The target is a PqqD family chaperone from Clostridium, a protein of lasso peptide biosynthesis, and the sequence shown may be one domain of it.

Target sequence: MVSKLISLDSIVSQKEDVDVTELNKEKIMMDLDKGKYFMLNETGSAIWDTINEPKSVSEIIESIIKEYDIDRETCESTVLEYLEKLRHEEIVFIN

The binder is a nanobody, a single antibody domain that meets its target through three loops, CDR1, CDR2 and CDR3. Residues are numbered sequentially along each chain as shown.

Starting design: QVQLQESGGGLVQAGGSLRLSCAASERSLSNYVFGWFRQGPGKEREFAAAILWLTDRTYYADSVKGRFTISRDNDKNTVYLQMNSLKPDDTAVYYCAAQRLNGTSSVVDPGEYDYWGQGTQVTVSS

Modelled complex:
Amino acid sequence: MVSKLISLDSIVSQKEDVDVTELNKEKIMMDLDKGKYFMLNETGSAIWDTINEPKSVSEIIESIIKEYDIDRETCESTVLEYLEKLRHEEIVFIN
Amino acid sequence: QVQLQESGGGLVQAGGSLRLSCAASERSLSNYVFGWFRQGPGKEREFAAAILWLTDRTYYADSVKGRFTISRDNDKNTVYLQMNSLKPDDTAVYYCAAQRLNGTSSVVDPGEYDYWGQGTQVTVSS
């Protein structure tokens, strides 16, 4: 029942064997183990791309702020919300 | 709303080939995932193959991988299933199905597909 809340110190990693197709600034991803697909909008695609290796949530946020014109408060809430969705779908893992 | 009509079924000897077609009655198919499902005598409907129209990405059940190829023709709004090296166990009614590409879903779960064709019989004689 209980999942740990994602915090700024949480370490995020990508699931292996996710098939990724780029479409403009979005992604269509398929979990080949489960035969499930996931659509990422531009925001989710950017977040996914920052996790090329395990990173803390704070590192992900810093990367997004450096690349995009977004205030920190909005970025933090957006990143945390998106990471919860990706964890729920089991395509990222929180350590 | 998508209407689907399969064709190309029939009787074939083991080791033979058939190509199934699924014509879709929709102006644009880019927002759809198409699947082929099959139901053999006394069996549950099972997944065979799927294609994401927009990206041309495909997924196959292990039982047909390497023998079946799903494809699409953008100009004809048609999905195909090329079936090679057919076996008696491939005997089934084959159904074309479609679901709108949306957020998160499964390509293998028939419950995720909202639109279904009437089916076409494939019989593989030994």

How does this starting design sit? In the model, CDR3 runs beside the target strand that holds G35, Y37, F38 and M39. The binder's G103, S105 and V107 pair backbone to backbone with the target's M39, Y37 and G35, while L101 rests on Y37 and M39. CDR2 covers neighboring ground: L54 meets L23, T55 meets T21 and I28, R57 forms a salt bridge with D19, and Y59 reaches M30, L32 and G35. CDR1 adds V33, against Y37.

The structures here are computed, and so is every verdict on whether a substitution helps, hurts or leaves binding alone; nothing was measured, and whether any of these designs really binds is unknown. Each variant changes the best design so far, and a substitution is carried forward only if that variant becomes the new best.

### V33P, in CDR1

Q: Proline replaces valine at binder position 33. What is the predicted consequence for binding?

A: Decline, and a large one; the best design so far stays as it was. V33 rests its side chain on the target's Y37. The model cannot place P33 with confidence, so its contacts are unclear. A likely reason is proline's rigid ring, which restricts the backbone and may disturb the loop.

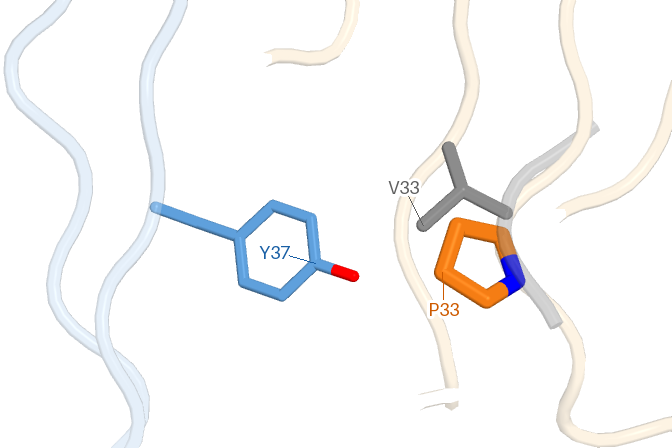
Close-up of V33P, with the old side chain in gray, the new one in orange and the target's Y37 in blue. Dashes in these pictures mark polar contacts in a single prediction; the text follows the consensus of the predictions, so the two can differ.

### S105I, in CDR3

Q: Isoleucine, bulky and greasy, replaces the small, polar serine at 105. Can the S105I variant out-bind the best design so far?

A: No, it is predicted to fall far short, and serine stays. S105 pairs backbone to backbone with the target's Y37 and also rests against it. I105 has no reliable modelled position. Perhaps the larger side chain does not fit so close to Y37.

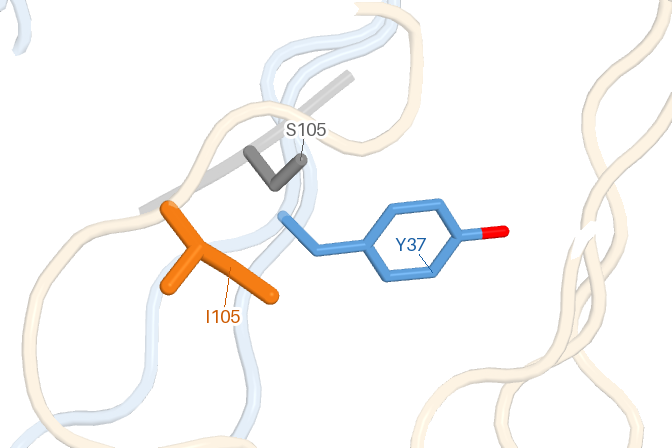
Close-up of S105I beside the target's Y37.

### S105G, in CDR3

Q: Now the same serine loses its side chain altogether. In which direction does S105G shift predicted affinity for the target?

A: Neither direction; predicted affinity is about the same, so the substitution is not carried forward. G105 keeps the backbone pairing with the target's Y37 and gives up only the side-chain contact. That suggests the serine side chain contributes little here, and that the backbone does most of the work.

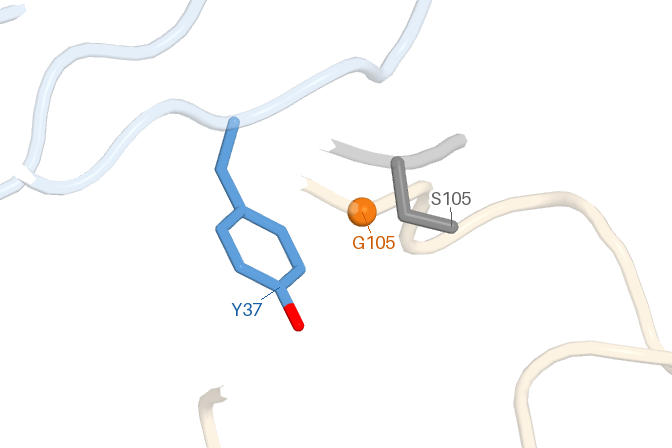
Close-up of S105G beside the target's Y37.

### L101S, in CDR3

Q: Serine replaces leucine at 101, trading a greasy side chain for a small polar one. What is the predicted consequence?

A: Decline; the best design so far keeps its leucine. L101 lies against the target's Y37 and M39, two largely nonpolar side chains. S101 is not confidently placed in the model. The likely loss is greasy contact that serine is too small and too polar to replace.

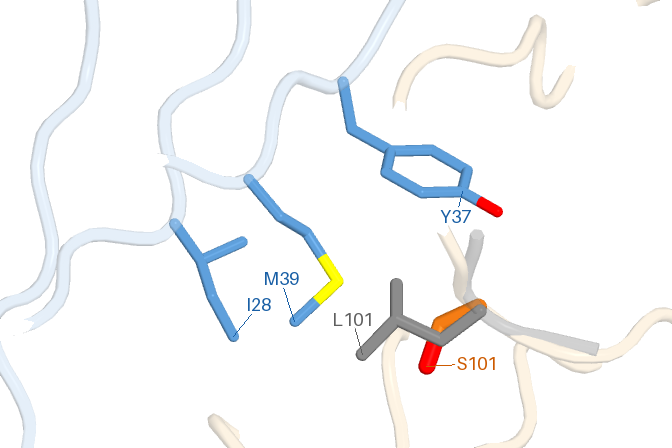
Close-up of L101S, with the target's I28, Y37 and M39.

### N102R, in CDR3

Q: Arginine, long and positively charged, replaces neutral asparagine at 102. Can this variant out-bind the best design so far?

A: Yes, it is predicted to, and N102R is carried forward. The contacts say little about why. Residue 102 bonds to the target's Y37 through its own backbone both before and after, and the arginine side chain shows no partner of its own. The one gain is next door, where L101 now also reaches I28.

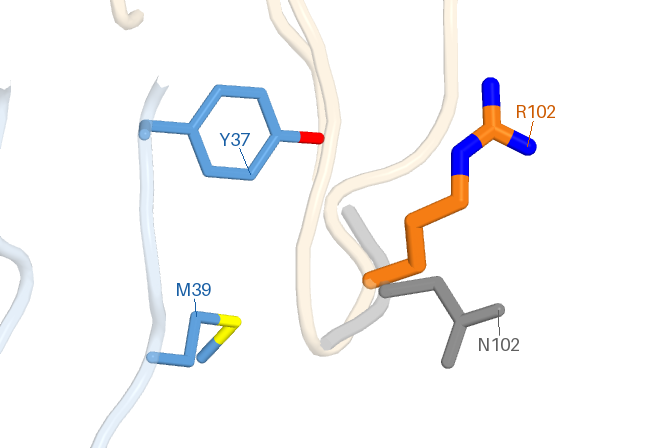
Close-up of N102R, with the target's Y37 and M39.

### T104P, in CDR3

Q: Proline replaces threonine at 104. Which way does predicted affinity move?

A: Downward, and by a large margin; threonine stays. T104 sits against the target's F38, whereas P104 leaves F38 and leans on E89 instead. Away from the substitution, Y59 also loses its hydrogen bond to the backbone of L32. Losing the contact with F38, a large aromatic residue, may be part of the cost.

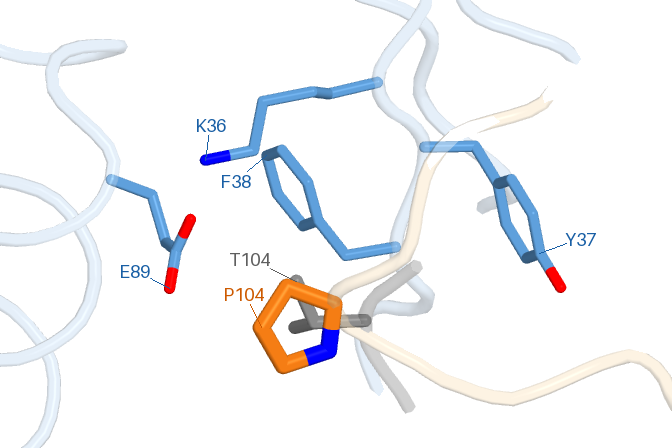
Close-up of T104P, with the target's K36, Y37, F38 and E89.

### S105G, now beside R102

Q: The best design so far has changed since glycine was last placed at 105. What does S105G do to predicted binding now?

A: Nothing, or close to it; serine stays. Once more G105 keeps its backbone pairing with the target's Y37 and drops the side-chain contact. L101 also loses its touch on I28. The repeat supports the same inference, that the backbone matters more here than the serine side chain.

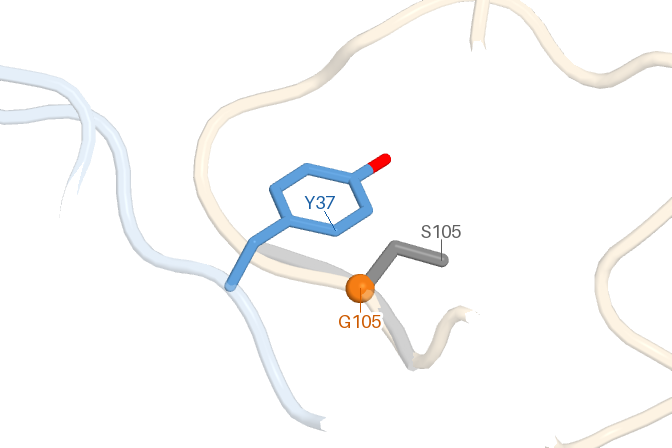
Close-up of S105G in the design that carries R102, beside the target's Y37.

### Y59E, in CDR2

Q: Glutamate replaces tyrosine at 59, a negative charge in place of an aromatic ring. Can the variant out-bind the best design so far?

A: No, it is predicted to fall far short, and tyrosine stays. The side chain of Y59 hydrogen-bonds to the backbone of the target's L32 and covers L32 and G35. The model gives E59 no dependable position. Glutamate is smaller and charged, so it probably cannot supply the same cover over greasy L32.

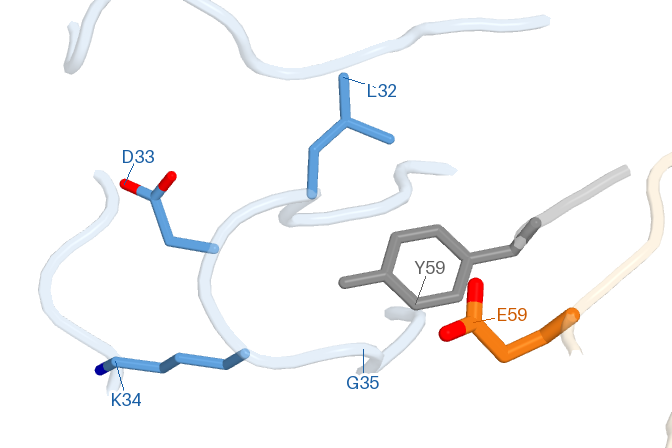
Close-up of Y59E, with the target's L32, D33, K34 and G35.

### G103I, in CDR3

Q: Isoleucine replaces glycine at 103, adding a greasy side chain where there was none. In which direction does predicted affinity shift?

A: Neither; predicted affinity is about the same, and glycine stays. The backbone pairing with the target's M39 survives, but the new side chain gains no clear contact. Elsewhere T55 picks up L23 while L101 lets go of I28. The position seems to tolerate bulk without being rewarded for it.

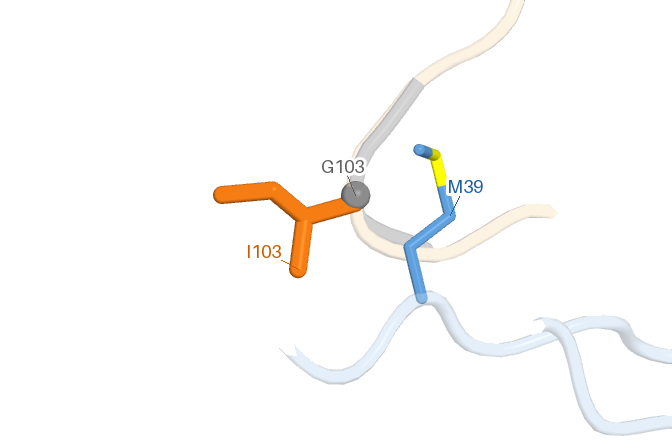
Close-up of G103I beside the target's M39.

### Q99D, in CDR3

Q: Aspartate replaces glutamine at 99, a shorter side chain that carries a negative charge. What is the predicted consequence?

A: Decline, a large one; glutamine stays. Q99 both hydrogen-bonds to the target's Y37 and rests against it. D99 cannot be placed with confidence. Its shorter reach, its charge or both may explain the loss, and this variant cannot separate them.

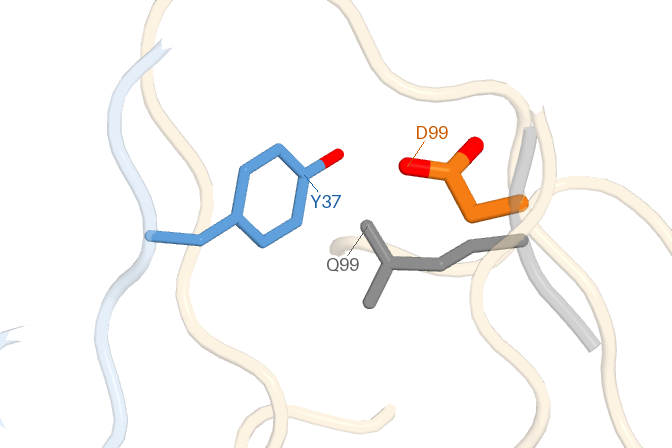
Close-up of Q99D beside the target's Y37.

### R102M, in CDR3

Q: Methionine replaces the arginine at 102, keeping a long side chain but removing the charge. Can it out-bind the best design so far?

A: No, the prediction puts it far behind, and R102 stays. Yet the backbone hydrogen bond to the target's Y37 remains, and R100 even gains one of its own. The listed contacts therefore do not account for the drop. Since neutral asparagine also ranked below arginine here, the positive charge may be what counts, though no partner for it is seen.

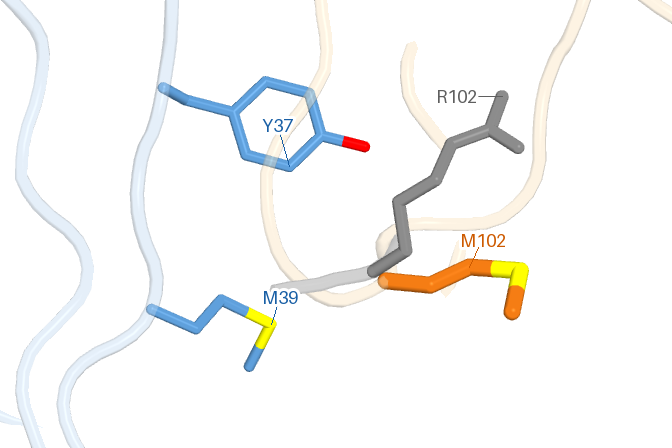
Close-up of R102M, with the target's Y37 and M39.

### S105F, in CDR3

Q: Phenylalanine, large and aromatic, replaces serine at 105. Which way does predicted affinity go?

A: Downward, by a large margin; serine stays. S105 holds its backbone pairing with the target's Y37, while F105 has no trustworthy modelled pose. Isoleucine fared just as badly here and glycine held level, so size looks like the likeliest problem.

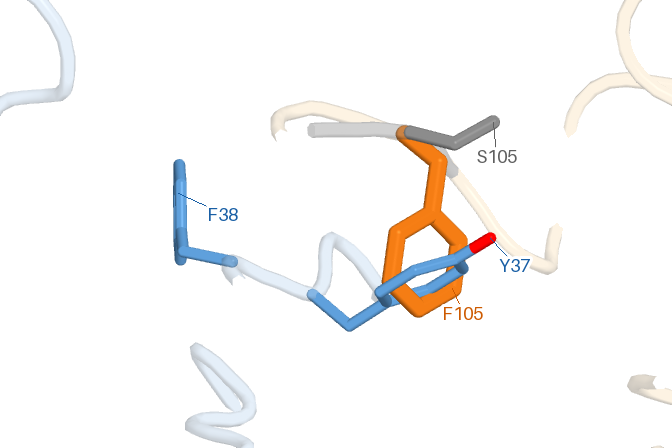
Close-up of S105F, laid onto the earlier design's pose, with the target's Y37 and F38.

### L101I, in CDR3

Q: Isoleucine replaces leucine at 101, the same atoms in a different branching. What does it do to predicted binding?

A: Decline; leucine stays. I101 still touches the target's I28, Y37 and M39, just as L101 did. The differences lie in CDR2, where R57 loses a hydrogen bond to T21 and Y59 loses its bond to the backbone of L32. Those losses may explain the result, but why this substitution would cause them is unclear.

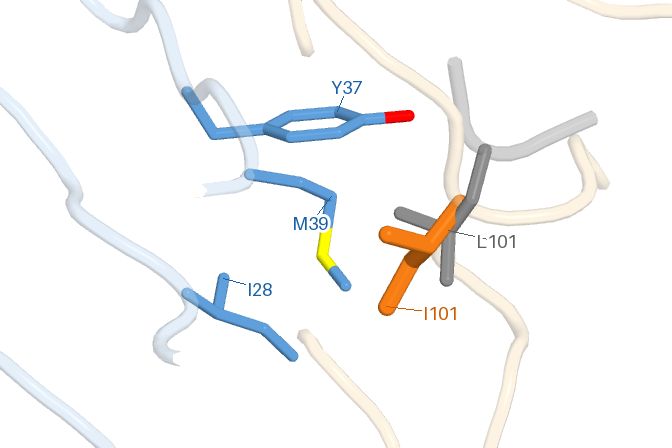
Close-up of L101I, with the target's I28, Y37 and M39.

### T104S, in CDR3

Q: Serine replaces threonine at 104, a slightly smaller side chain that keeps its hydroxyl. Can the variant out-bind the best design so far?

A: Yes, it is predicted to, and T104S is carried forward beside R102. S104 keeps the contact with the target's F38, while L101 loses I28. Nothing in these contacts explains the gain.

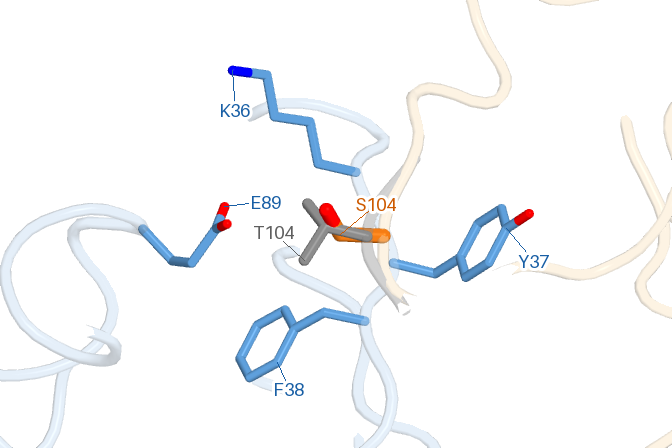
Close-up of T104S, with the target's K36, Y37, F38 and E89.

### S106G, in CDR3

Q: Glycine replaces serine at 106. In which direction does predicted affinity shift?

A: Downward; serine stays. Residue 106 only grazes the target's G35 and K36, before and after alike, so the contacts do not explain the loss. Glycine is the more flexible residue, and a looser loop is one possible reason.

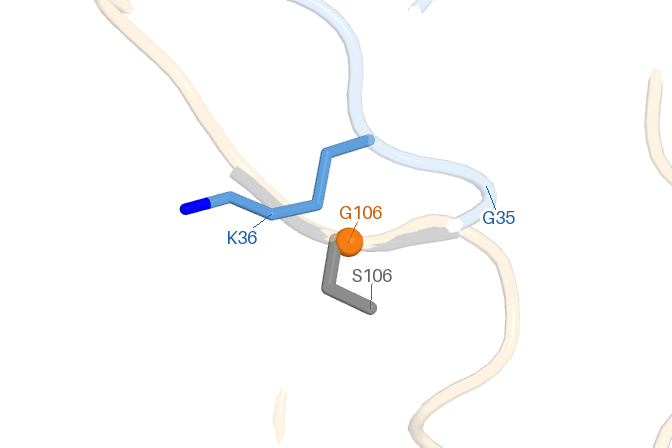
Close-up of S106G, with the target's G35 and K36.

### L101Y, in CDR3

Q: Tyrosine replaces leucine at 101, bringing a larger, aromatic side chain. What is the predicted consequence?

A: Decline; leucine stays. On paper the variant gains, since Y101 touches the target's I28 as well as Y37 and M39, and V107 adds M30. The contacts thus point the other way from the prediction, a reminder that touching more residues does not guarantee a better predicted result.

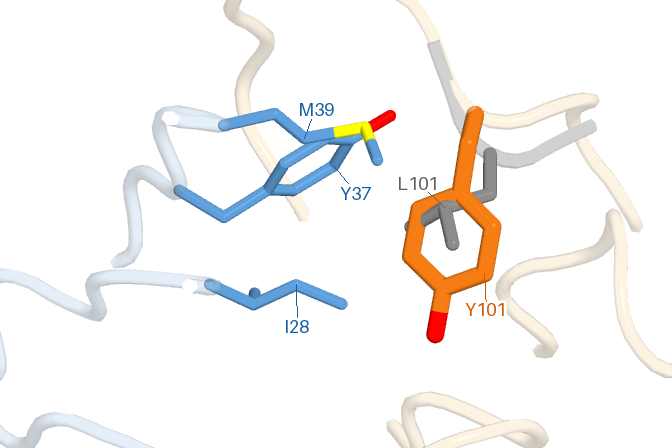
Close-up of L101Y, with the target's I28, Y37 and M39.

### S104W, in CDR3

Q: Tryptophan, the largest side chain of all, replaces serine at 104. Can this variant out-bind the best design so far?

A: No, it is predicted to tie, and serine stays. S104 touches only the target's F38. W104 keeps F38, spreads over M39, L40, K85, L86 and E89, and hydrogen-bonds to the backbone of M39. All that new contact brings no predicted gain, perhaps because holding so large a side chain in place has its own cost.

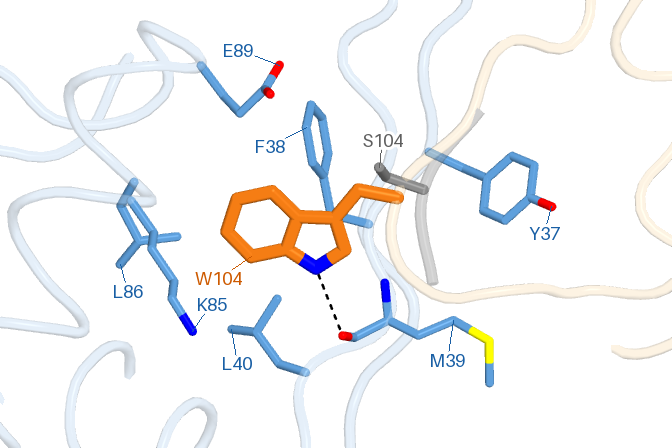
Close-up of S104W, with the target's Y37, F38, M39, L40, K85, L86 and E89.

### G103E, in CDR3

Q: Glutamate replaces glycine at 103, adding a long side chain with a negative charge. Which way does predicted affinity move?

A: Upward, and G103E is carried forward. E103 keeps the backbone pairing with the target's M39 and forms a salt bridge with K85. Y59 loses its contact with M30. The likely reason for the predicted gain is the attraction between opposite charges, something isoleucine could not offer at this position.

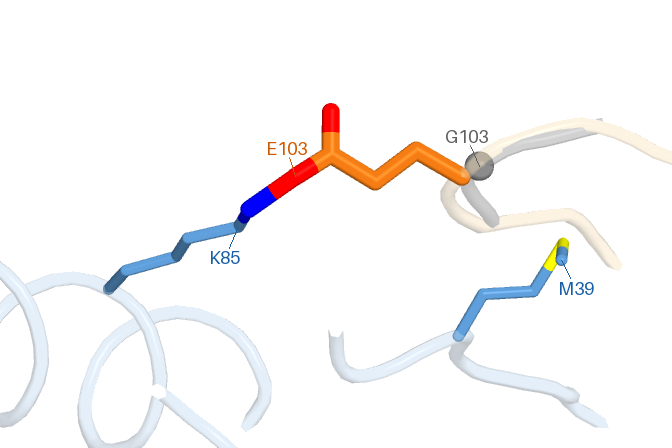
Close-up of G103E, with the target's M39 and K85.

### L52I, in CDR2

Q: Isoleucine replaces leucine at 52, one greasy side chain for another of equal size. What does it do to predicted binding?

A: Nothing, or nearly so; leucine stays. L52 makes only slight contact with the target's I28 and M30, whereas I52 settles against M30 and Y37, and Y59 regains M30. These added contacts do not translate into a predicted gain.

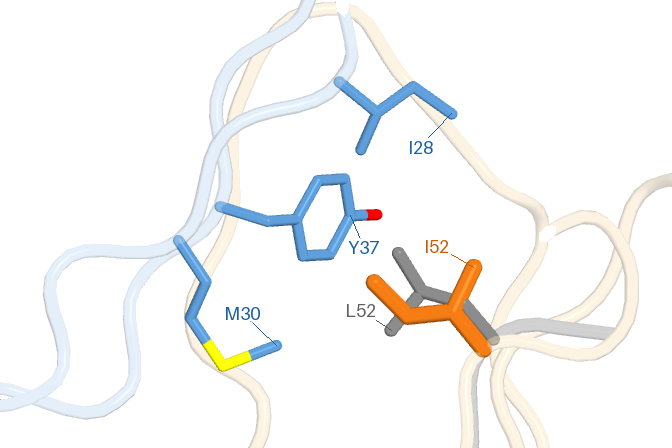
Close-up of L52I, with the target's I28, M30 and Y37.

### The final design

The overall best carries N102R, G103E and T104S, three neighbors in CDR3, and is predicted to bind far better than the starting design. Its modelled interface is held with only moderate confidence.

Final design: QVQLQESGGGLVQAGGSLRLSCAASERSLSNYVFGWFRQGPGKEREFAAAILWLTDRTYYADSVKGRFTISRDNDKNTVYLQMNSLKPDDTAVYYCAAQRLRESSSVVDPGEYDYWGQGTQVTVSS

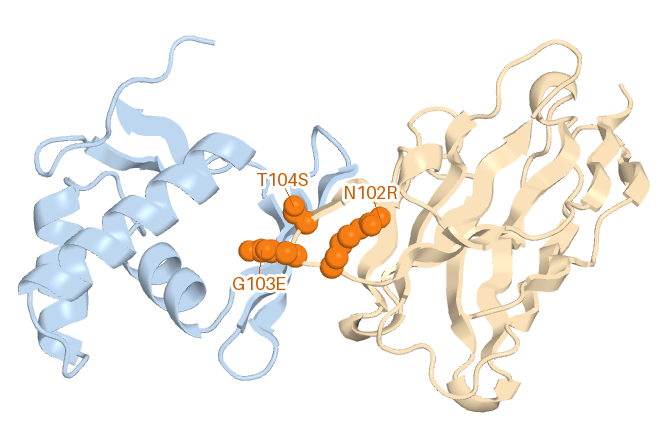
The whole final complex, with the target in pale blue, the binder in pale orange and the changed side chains R102, E103 and S104 as orange spheres.

### What this target wants from a binder

The predictions favor a CDR3 that pairs its backbone with the target strand from G35 to M39, through positions 103, 105 and 107. At 105 they favor a small residue: serine and glycine rank level, while isoleucine and phenylalanine fall far behind. At 101 they favor leucine over serine, isoleucine and tyrosine, though contacts explain only the serine result with any ease.

Charge appears to help at two places. Glutamate at 103 can meet the target's K85, and arginine at 102 outranks both asparagine and methionine, for reasons the model does not show. At 104, serine is favored over threonine, tryptophan only matches serine, and proline is best avoided.

Around this core, the predictions favor keeping Q99 against Y37, Y59 over L32 and G35, V33 on Y37, and serine at 106. Each of these rests on a single failed replacement, so other side chains might still serve. R57, with its salt bridge to D19, looks useful but was never varied. The broader caution is to avoid bulk at 105, proline at 33 and 104, and negative charge at 59 and 99, and not to expect that a longer list of contacts will bring stronger predicted binding.